# Side-chain swaps in a nanobody against a schistosome fatty-acid binding protein

A leucine on one strand of the target offers a greasy side chain in a stretch otherwise rich in acidic residues. The target is a lipocalin/cytosolic fatty-acid binding domain-containing protein from Schistosomatidae, and the binder is a nanobody (VHH).

Target sequence, possibly one domain of the protein: MAELVGTWKFVESSNMDELFSELGAPKDVFHASLEYKPTLVISLGDNELHMKMITNTIETEQSYELGKEVEELTLDGRIVLAYVTVESDKKLVHIQRHGFSKTVITREVYDDILITTIKNQNQTATIKYQRV

Starting nanobody: EVQLVESGGGLVQPGRSLTLSCAASGFTFSTGALGWYRQAPGKQRELVAAISGSGTAYADSVKGRFTISRDNAKNSIYLQMNSLRPEDTALYYCAKVDREFGGLDNPAFYDYWGQGTQVTVSS

Predicted complex (target, then binder):
């Protein structure tokens, strides 16, 4: 968990267009969400994970009680049921359920690099961040 | 029937504060997302802030000055507006998302709107 805490600057992503298409998101909604290359801020308190995403137009904050489902409004406009678990000092799993659809997000730290992997059905996207 | 009723607007001097309220009825309040939008004369509606069960979002132009909050027992959301500027002058709307997909900053994806409450920031 301690390795996950910090500020993470967007470096690059791959396959995000295909992922959002598989999720059924309108193209203009998903493009606007990705255009601004967000900074991710991760912190922890009282069995909760706090995540802030900062773009040049919008700043969002989300709080997740670990091991419990919470309602999440995603940056791309979905309302999902989120379930976050911490697997180690360097890895968390963030499951999003939306109807019968299940998206699995894995965030894993390799030194000063955070790799976020987002998987839904047949599509897997990755986002690479660098520790600031 | 979904109803959203805004209140708390008024005329204030620059640098002062106001609190807007939106009372909601006709739906299960504890789930979903609600937000505040504003429309200045001659401009399009723009996101001010949104709140869901686990998070918030703010437009860059108001972050650090405005705070959205939610009181499920009173079926209400609030917008605390500090350090008001003349450019904050607008009609402020409460809005509710009821769609499977929508963008926080896209008013076309909000299904229900209140009538608005006017905030005027002028010396």

Numbering is sequential along each chain, with no antibody scheme applied. That leucine is target Leu73, which all three CDR loops initially touch. CDR2 also runs along target residues 59 to 62, while CDR3 reaches target residues 23 to 29 and His98.

Nothing here is measured: all structures and changes in binding are computed. Each step makes one swap in the reference, the best design so far.

## Step 1: p.Gly102Ala

With p.Gly102Ala in CDR3, predicted binding is about the same. Glycine makes a backbone hydrogen bond with target Gly77, whereas alanine only grazes that region. Binder Ser54 gains a backbone bond to target Gln62, perhaps compensating. The start remains the reference.

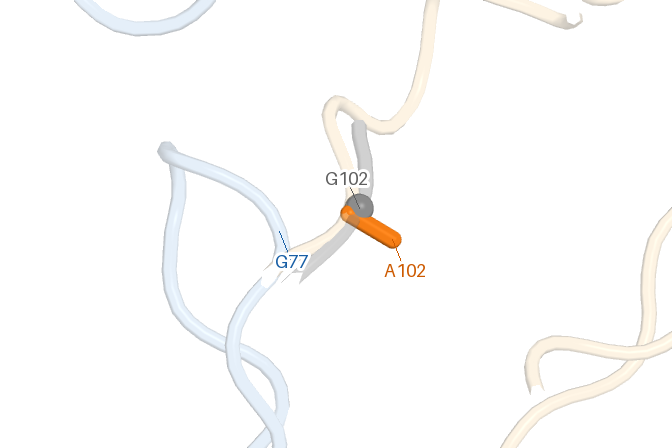
The p.Gly102Ala swap near target Gly77, with the old side chain gray, the new one orange and target residues blue. Each close-up shows one of several predicted models, with close polar atoms joined by dashes; some don't hold up in repeat predictions, and the text doesn't count them.

## Step 2: p.Gly55Thr

The CDR2 swap p.Gly55Thr leaves predicted binding essentially unchanged and is not kept. Glycine hardly meets the target; threonine rests against target Gln62 and Leu73 and hydrogen-bonds to the latter's backbone. Binder Phe101 meanwhile loses target Leu23, so gains and losses may cancel.

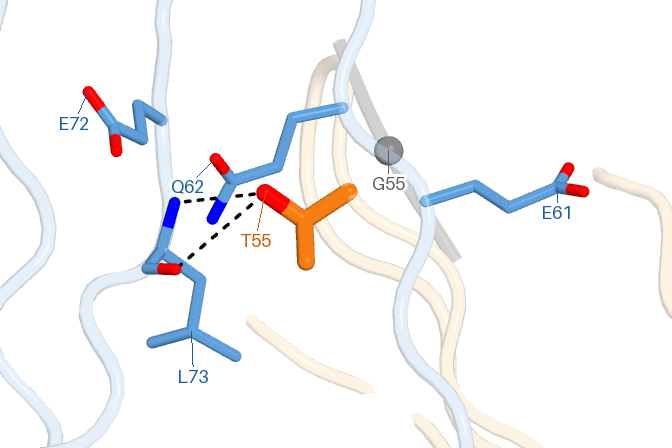
The p.Gly55Thr swap with target Glu61, Gln62, Glu72 and Leu73.

## Step 3: p.Ser52Gly

Predicted binding is much stronger with p.Ser52Gly in CDR2, which becomes the reference. Serine leans on target Leu73, while glycine only brushes it. Binder Gly32 and Gly53 lose bonds to target Glu71, but binder Ser54 gains one to the target Ser63 backbone, and binder Leu104 reaches target Leu75. Removing the side chain may let the loops settle more comfortably.

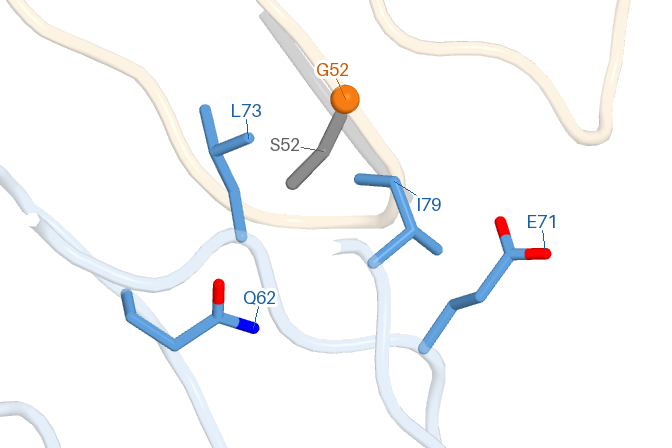
The p.Ser52Gly swap beside target Gln62, Glu71, Leu73 and Ile79.

## Step 4: p.Ala33Ser

In CDR1, p.Ala33Ser makes predicted binding weaker, so alanine stays. Alanine skims target Leu73 and Ile79, and serine sits more closely against Ile79. A hydroxyl probably suits these nonpolar neighbors poorly. Binder Ser54 also loses its backbone pairing with target Glu71.

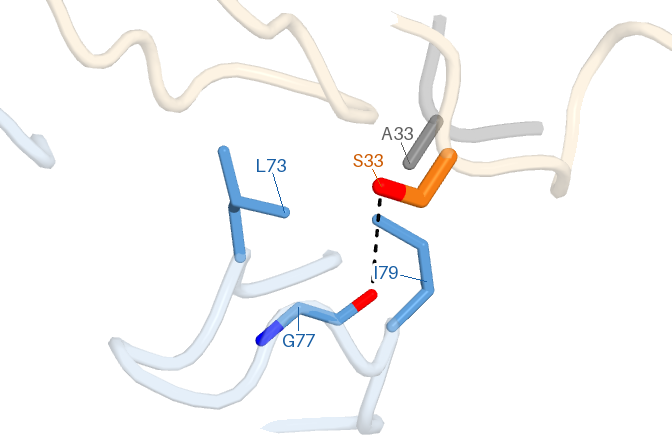
The p.Ala33Ser swap facing target Leu73, Gly77 and Ile79.

## Step 5: p.Gly32Ser

Weaker predicted binding follows p.Gly32Ser in CDR1, and the swap is dropped. Neither residue keeps a consistent hold on the target, so direct contacts offer no explanation. The effect may be indirect, since binder Ser54 loses its backbone pairing with target Glu71 and binder Leu104 leaves target Leu75.

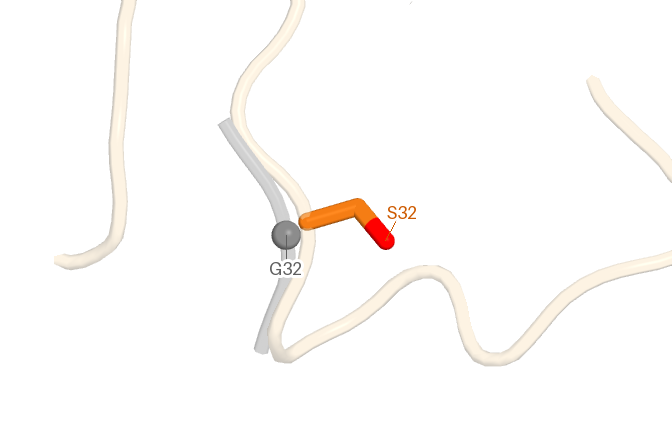
The p.Gly32Ser swap, with no target residue close enough to draw.

## Step 6: p.Phe101Arg

The CDR3 swap p.Phe101Arg gives much weaker predicted binding. The phenyl ring nestles against target Leu23, Gly24, Ala25, Pro26, Val29 and Arg78. Arginine manages only a hydrogen bond to the target Gly24 backbone, and the nanobody shifts, shedding other contacts. A positive charge seems ill suited to a largely nonpolar patch bordered by another arginine. Phenylalanine stays.

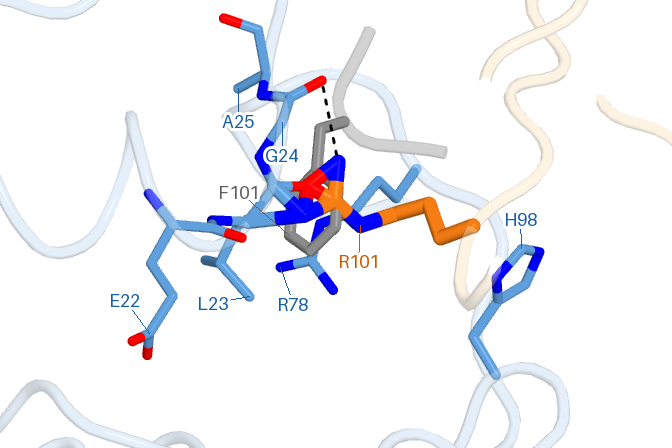
The p.Phe101Arg swap near target Leu23, Gly24 and Arg78, with the old binder overlaid on the new pose.

## Step 7: p.Ser54Asn

Predicted binding holds level with p.Ser54Asn in CDR2, and the reference stands. Asparagine keeps the backbone pairing with target Glu71 but gives up serine's bonds to target Gln62 and Ser63. New backbone bonds from CDR1 and CDR3 to target Leu75, Gly77 and Arg78 may make up the difference.

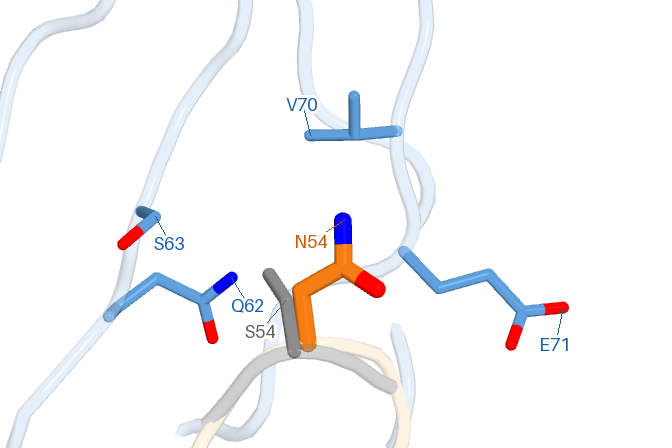
The p.Ser54Asn swap among target Gln62, Ser63, Val70 and Glu71.

## Step 8: p.Gly103Val

With p.Gly103Val in CDR3, predicted binding is much stronger, and this variant becomes the reference. Glycine merely brushes target Asp76, whereas valine fits against Val29 and Ala32 on a target helix. Covering this nonpolar surface probably outweighs the contacts that binder Leu104 loses with target Leu75 and Gly77. Binder Phe101 also picks up target Asp76.

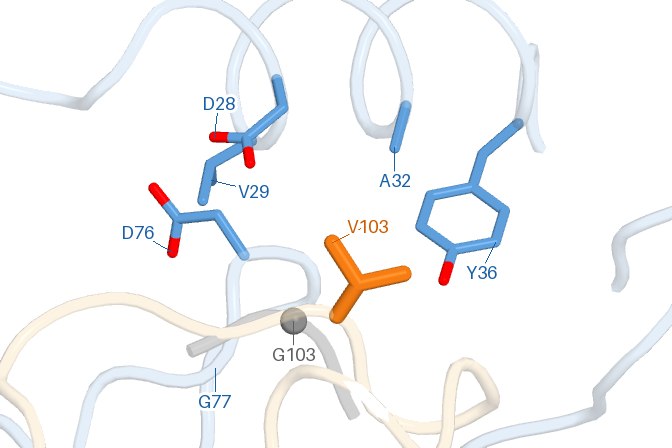
The p.Gly103Val swap with target Val29, Ala32, Tyr36 and Asp76.

## Step 9: p.Glu100Phe

The CDR3 swap p.Glu100Phe has little effect on predicted binding and is set aside. Glutamate lies against target His98 and hydrogen-bonds to it. Phenylalanine cannot make that bond but spreads across target Arg78, Val80 and His98, apparently an even trade.

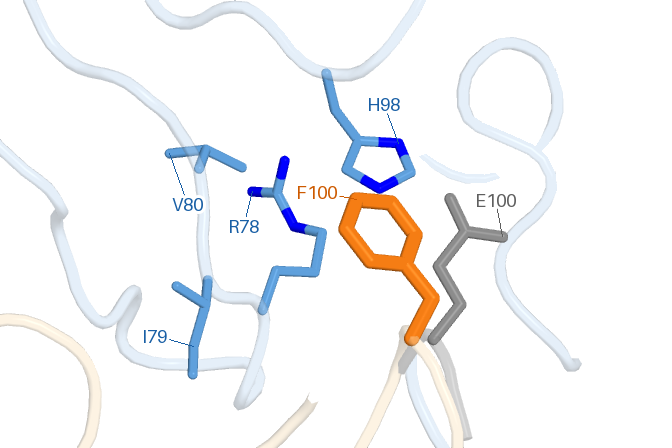
The p.Glu100Phe swap beside target Arg78, Val80 and His98.

## Step 10: p.Phe101Tyr

Predicted binding becomes much weaker with p.Phe101Tyr, which is discarded. Tyrosine keeps most of the ring contacts and adds a hydrogen bond to the target Leu23 backbone, but loses target Gly24 and Asp76. Binder Glu100 also loses its bond to target His98. As with arginine, a polar group here may cost more in fit and lost hydration than its bond returns.

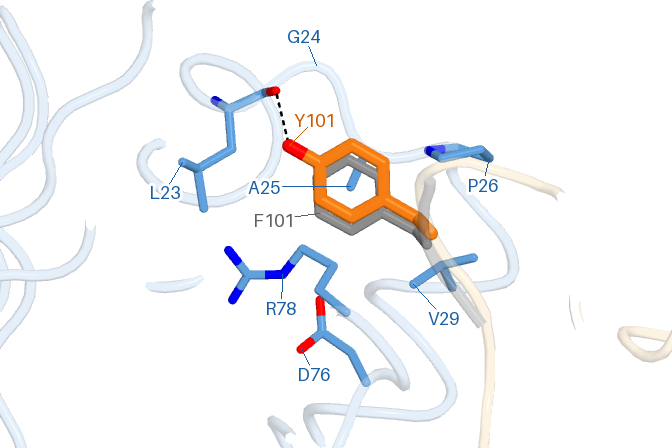
The p.Phe101Tyr swap among target Leu23, Gly24, Pro26, Val29 and Arg78.

## Step 11: p.Gly55Tyr

In CDR2, p.Gly55Tyr yields much weaker predicted binding, so glycine remains. Ring contacts with target Gln62 and Leu73 replace glycine's backbone bond to Gln62. Nearby bonds rearrange, and binder Ser54 loses its backbone pairing with target Glu71. Threonine is tolerated in the starting design, which suggests that the ring's bulk is the problem.

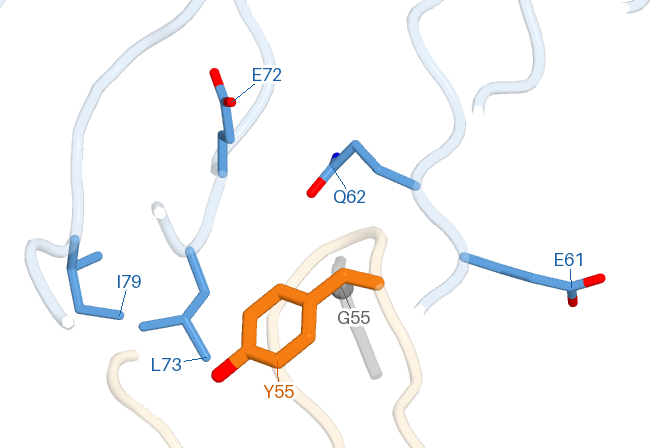
The p.Gly55Tyr swap near target Glu61, Gln62 and Leu73.

## Step 12: p.Ala33Ile

After p.Ala33Ile in CDR1, predicted binding is about the same, and the reference holds. Isoleucine turns alanine's faint touch into close contact with target Leu73, Gly77, Arg78 and Ile79, while binder Glu100 loses its bond to target His98. Taken with serine, this suggests that nonpolar character matters more here than size.

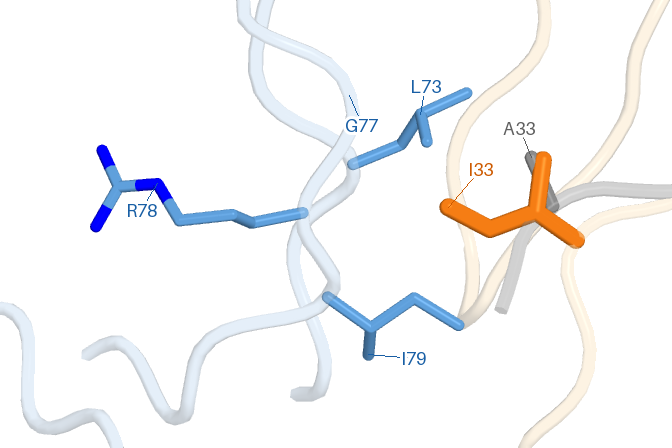
The p.Ala33Ile swap facing target Leu73, Gly77, Arg78 and Ile79.

## Step 13: p.Phe109Tyr

No real change in predicted binding comes from p.Phe109Tyr in CDR3, and it is not carried forward. Both rings lie against target Asp28 and Val29. Tyrosine adds a hydrogen bond to that aspartate, which may simply replace one with water.

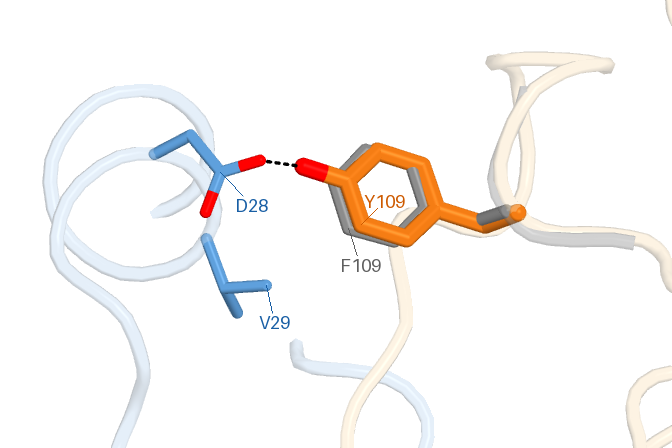
The p.Phe109Tyr swap with target Asp28 and Val29.

## Step 14: p.Glu100Ser

Predicted binding is weaker with p.Glu100Ser, so glutamate is retained. The short serine scarcely reaches target Arg78 and His98, forfeiting both the bond and the close contact with the histidine. Since phenylalanine is tolerated, reach seems to matter more than charge.

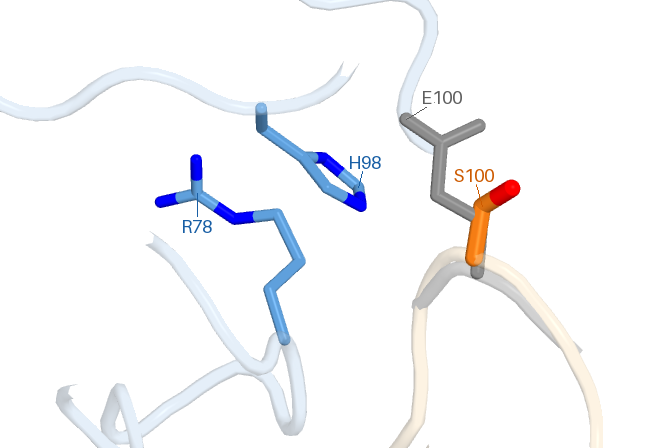
The p.Glu100Ser swap near target Arg78 and His98.

## Step 15: p.Gly53Ile

The CDR2 swap p.Gly53Ile makes predicted binding much weaker and is dropped. Glycine lightly touches target Glu71 and Ile79. Isoleucine presses against Glu71 and bonds to it through its own backbone, but binder Ser54 loses its backbone pairing with that residue. A branched side chain may distort a turn that glycine adopts easily.

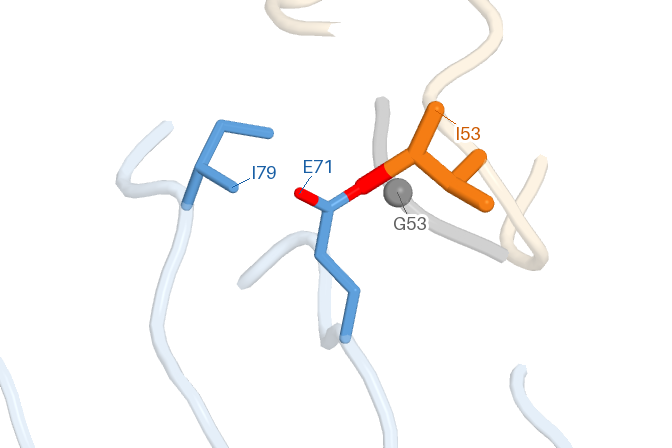
The p.Gly53Ile swap beside target Glu71 and Ile79.

## Step 16: p.Thr56Pro

Much weaker predicted binding results from p.Thr56Pro in CDR2, and threonine stays. Threonine pairs its backbone with that of target Glu61. The proline variant cannot be placed reliably, so its contacts are unknown. Proline lacks an amide hydrogen and restricts the backbone, which plausibly disrupts this strand-like pairing.

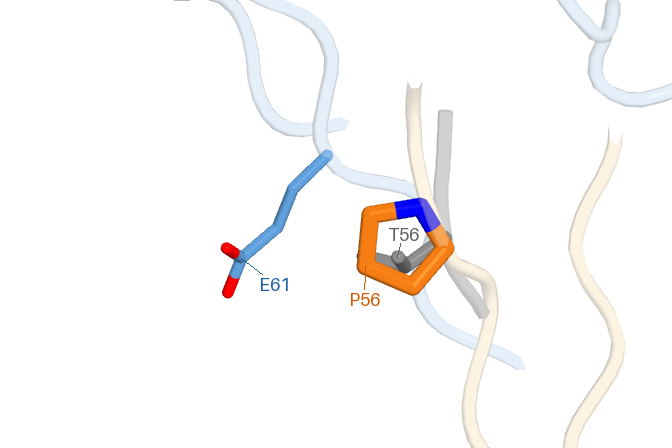
The p.Thr56Pro swap with target Glu61.

## Step 17: p.Gly102Ala

In the current reference, p.Gly102Ala makes predicted binding stronger and is carried forward. Both residues pair their backbone with target Asp76. Binder Leu104 gains contact with target Gly77, while binder Asp60 loses a backbone bond to target Thr57. The same swap is neutral in step 1; with binder Gly52 and Val103 now present, alanine may steady a loop shape that already fits.

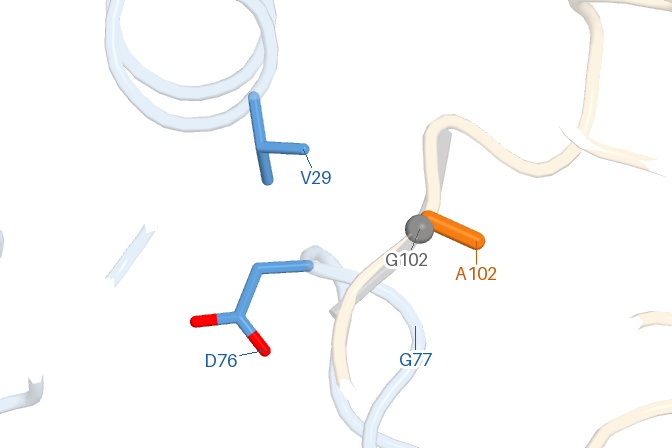
The p.Gly102Ala swap near target Val29, Asp76 and Gly77.

## Step 18: p.Ser54Lys

Predicted binding stays about level with p.Ser54Lys, leaving the reference in place. Lysine retains only the backbone pairing with target Glu71, losing serine's other bonds to target Gln62 and Glu71. Binder Asp60 regains its bond to target Thr57. As with asparagine, the backbone appears to matter more than the side chain.

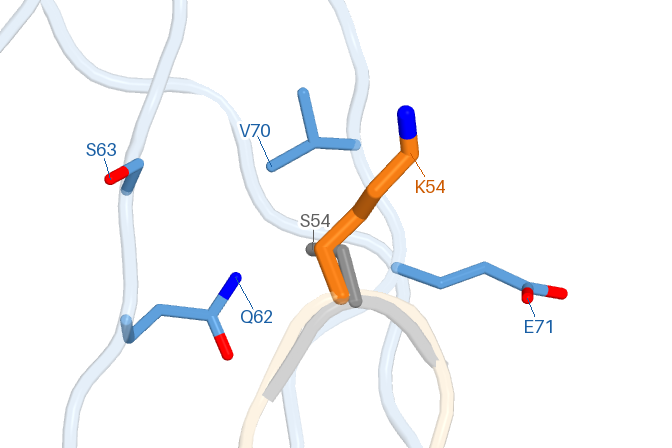
The p.Ser54Lys swap among target Gln62, Ser63, Val70 and Glu71.

## The design with p.Ser52Gly, p.Gly102Ala and p.Gly103Val

The best-ranked variant carries these three swaps. Its predicted binding is much stronger than that of the start, and its interface is modelled with confidence.

Final nanobody: EVQLVESGGGLVQPGRSLTLSCAASGFTFSTGALGWYRQAPGKQRELVAAIGGSGTAYADSVKGRFTISRDNAKNSIYLQMNSLRPEDTALYYCAKVDREFAVLDNPAFYDYWGQGTQVTVSS

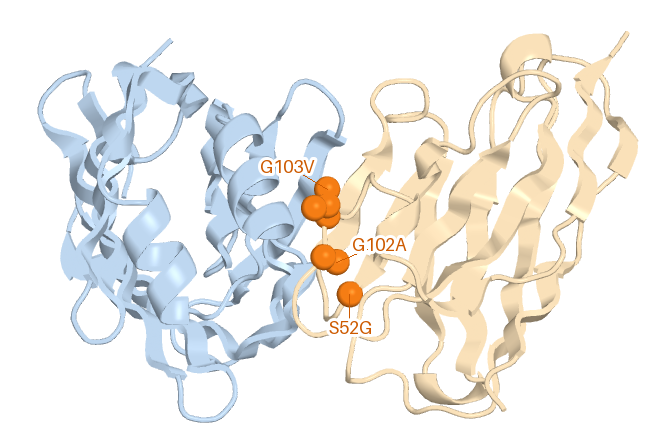
The final complex, with the target pale blue, the binder pale orange and side chains that differ from the start as orange spheres.

## What the target wants from a binder

The predictions favor a CDR2 that binds largely through its backbone, with binder Ser54, Thr56 and Tyr58 pairing with target Glu71, Glu61 and Glu59, respectively. Framework Lys63 adds a salt bridge to target Glu59. Glycine is favored at binder positions 52 and 53, a small residue suits 55, and 54 accepts varied polar side chains.

In CDR3, they favor phenylalanine at 101 against target residues 23 to 29, valine at 103 against the helix, and, in that setting, alanine between them. Binder position 100 needs enough reach to meet target His98, and 109 takes phenylalanine or tyrosine. In CDR1, glycine is preferred at 32 and a nonpolar side chain at 33.

The predictions argue against polar groups at binder position 101, bulk at 53 or 55, and proline at 56. An added contact or hydrogen bond is no guarantee of stronger predicted binding, especially when it displaces existing backbone pairing.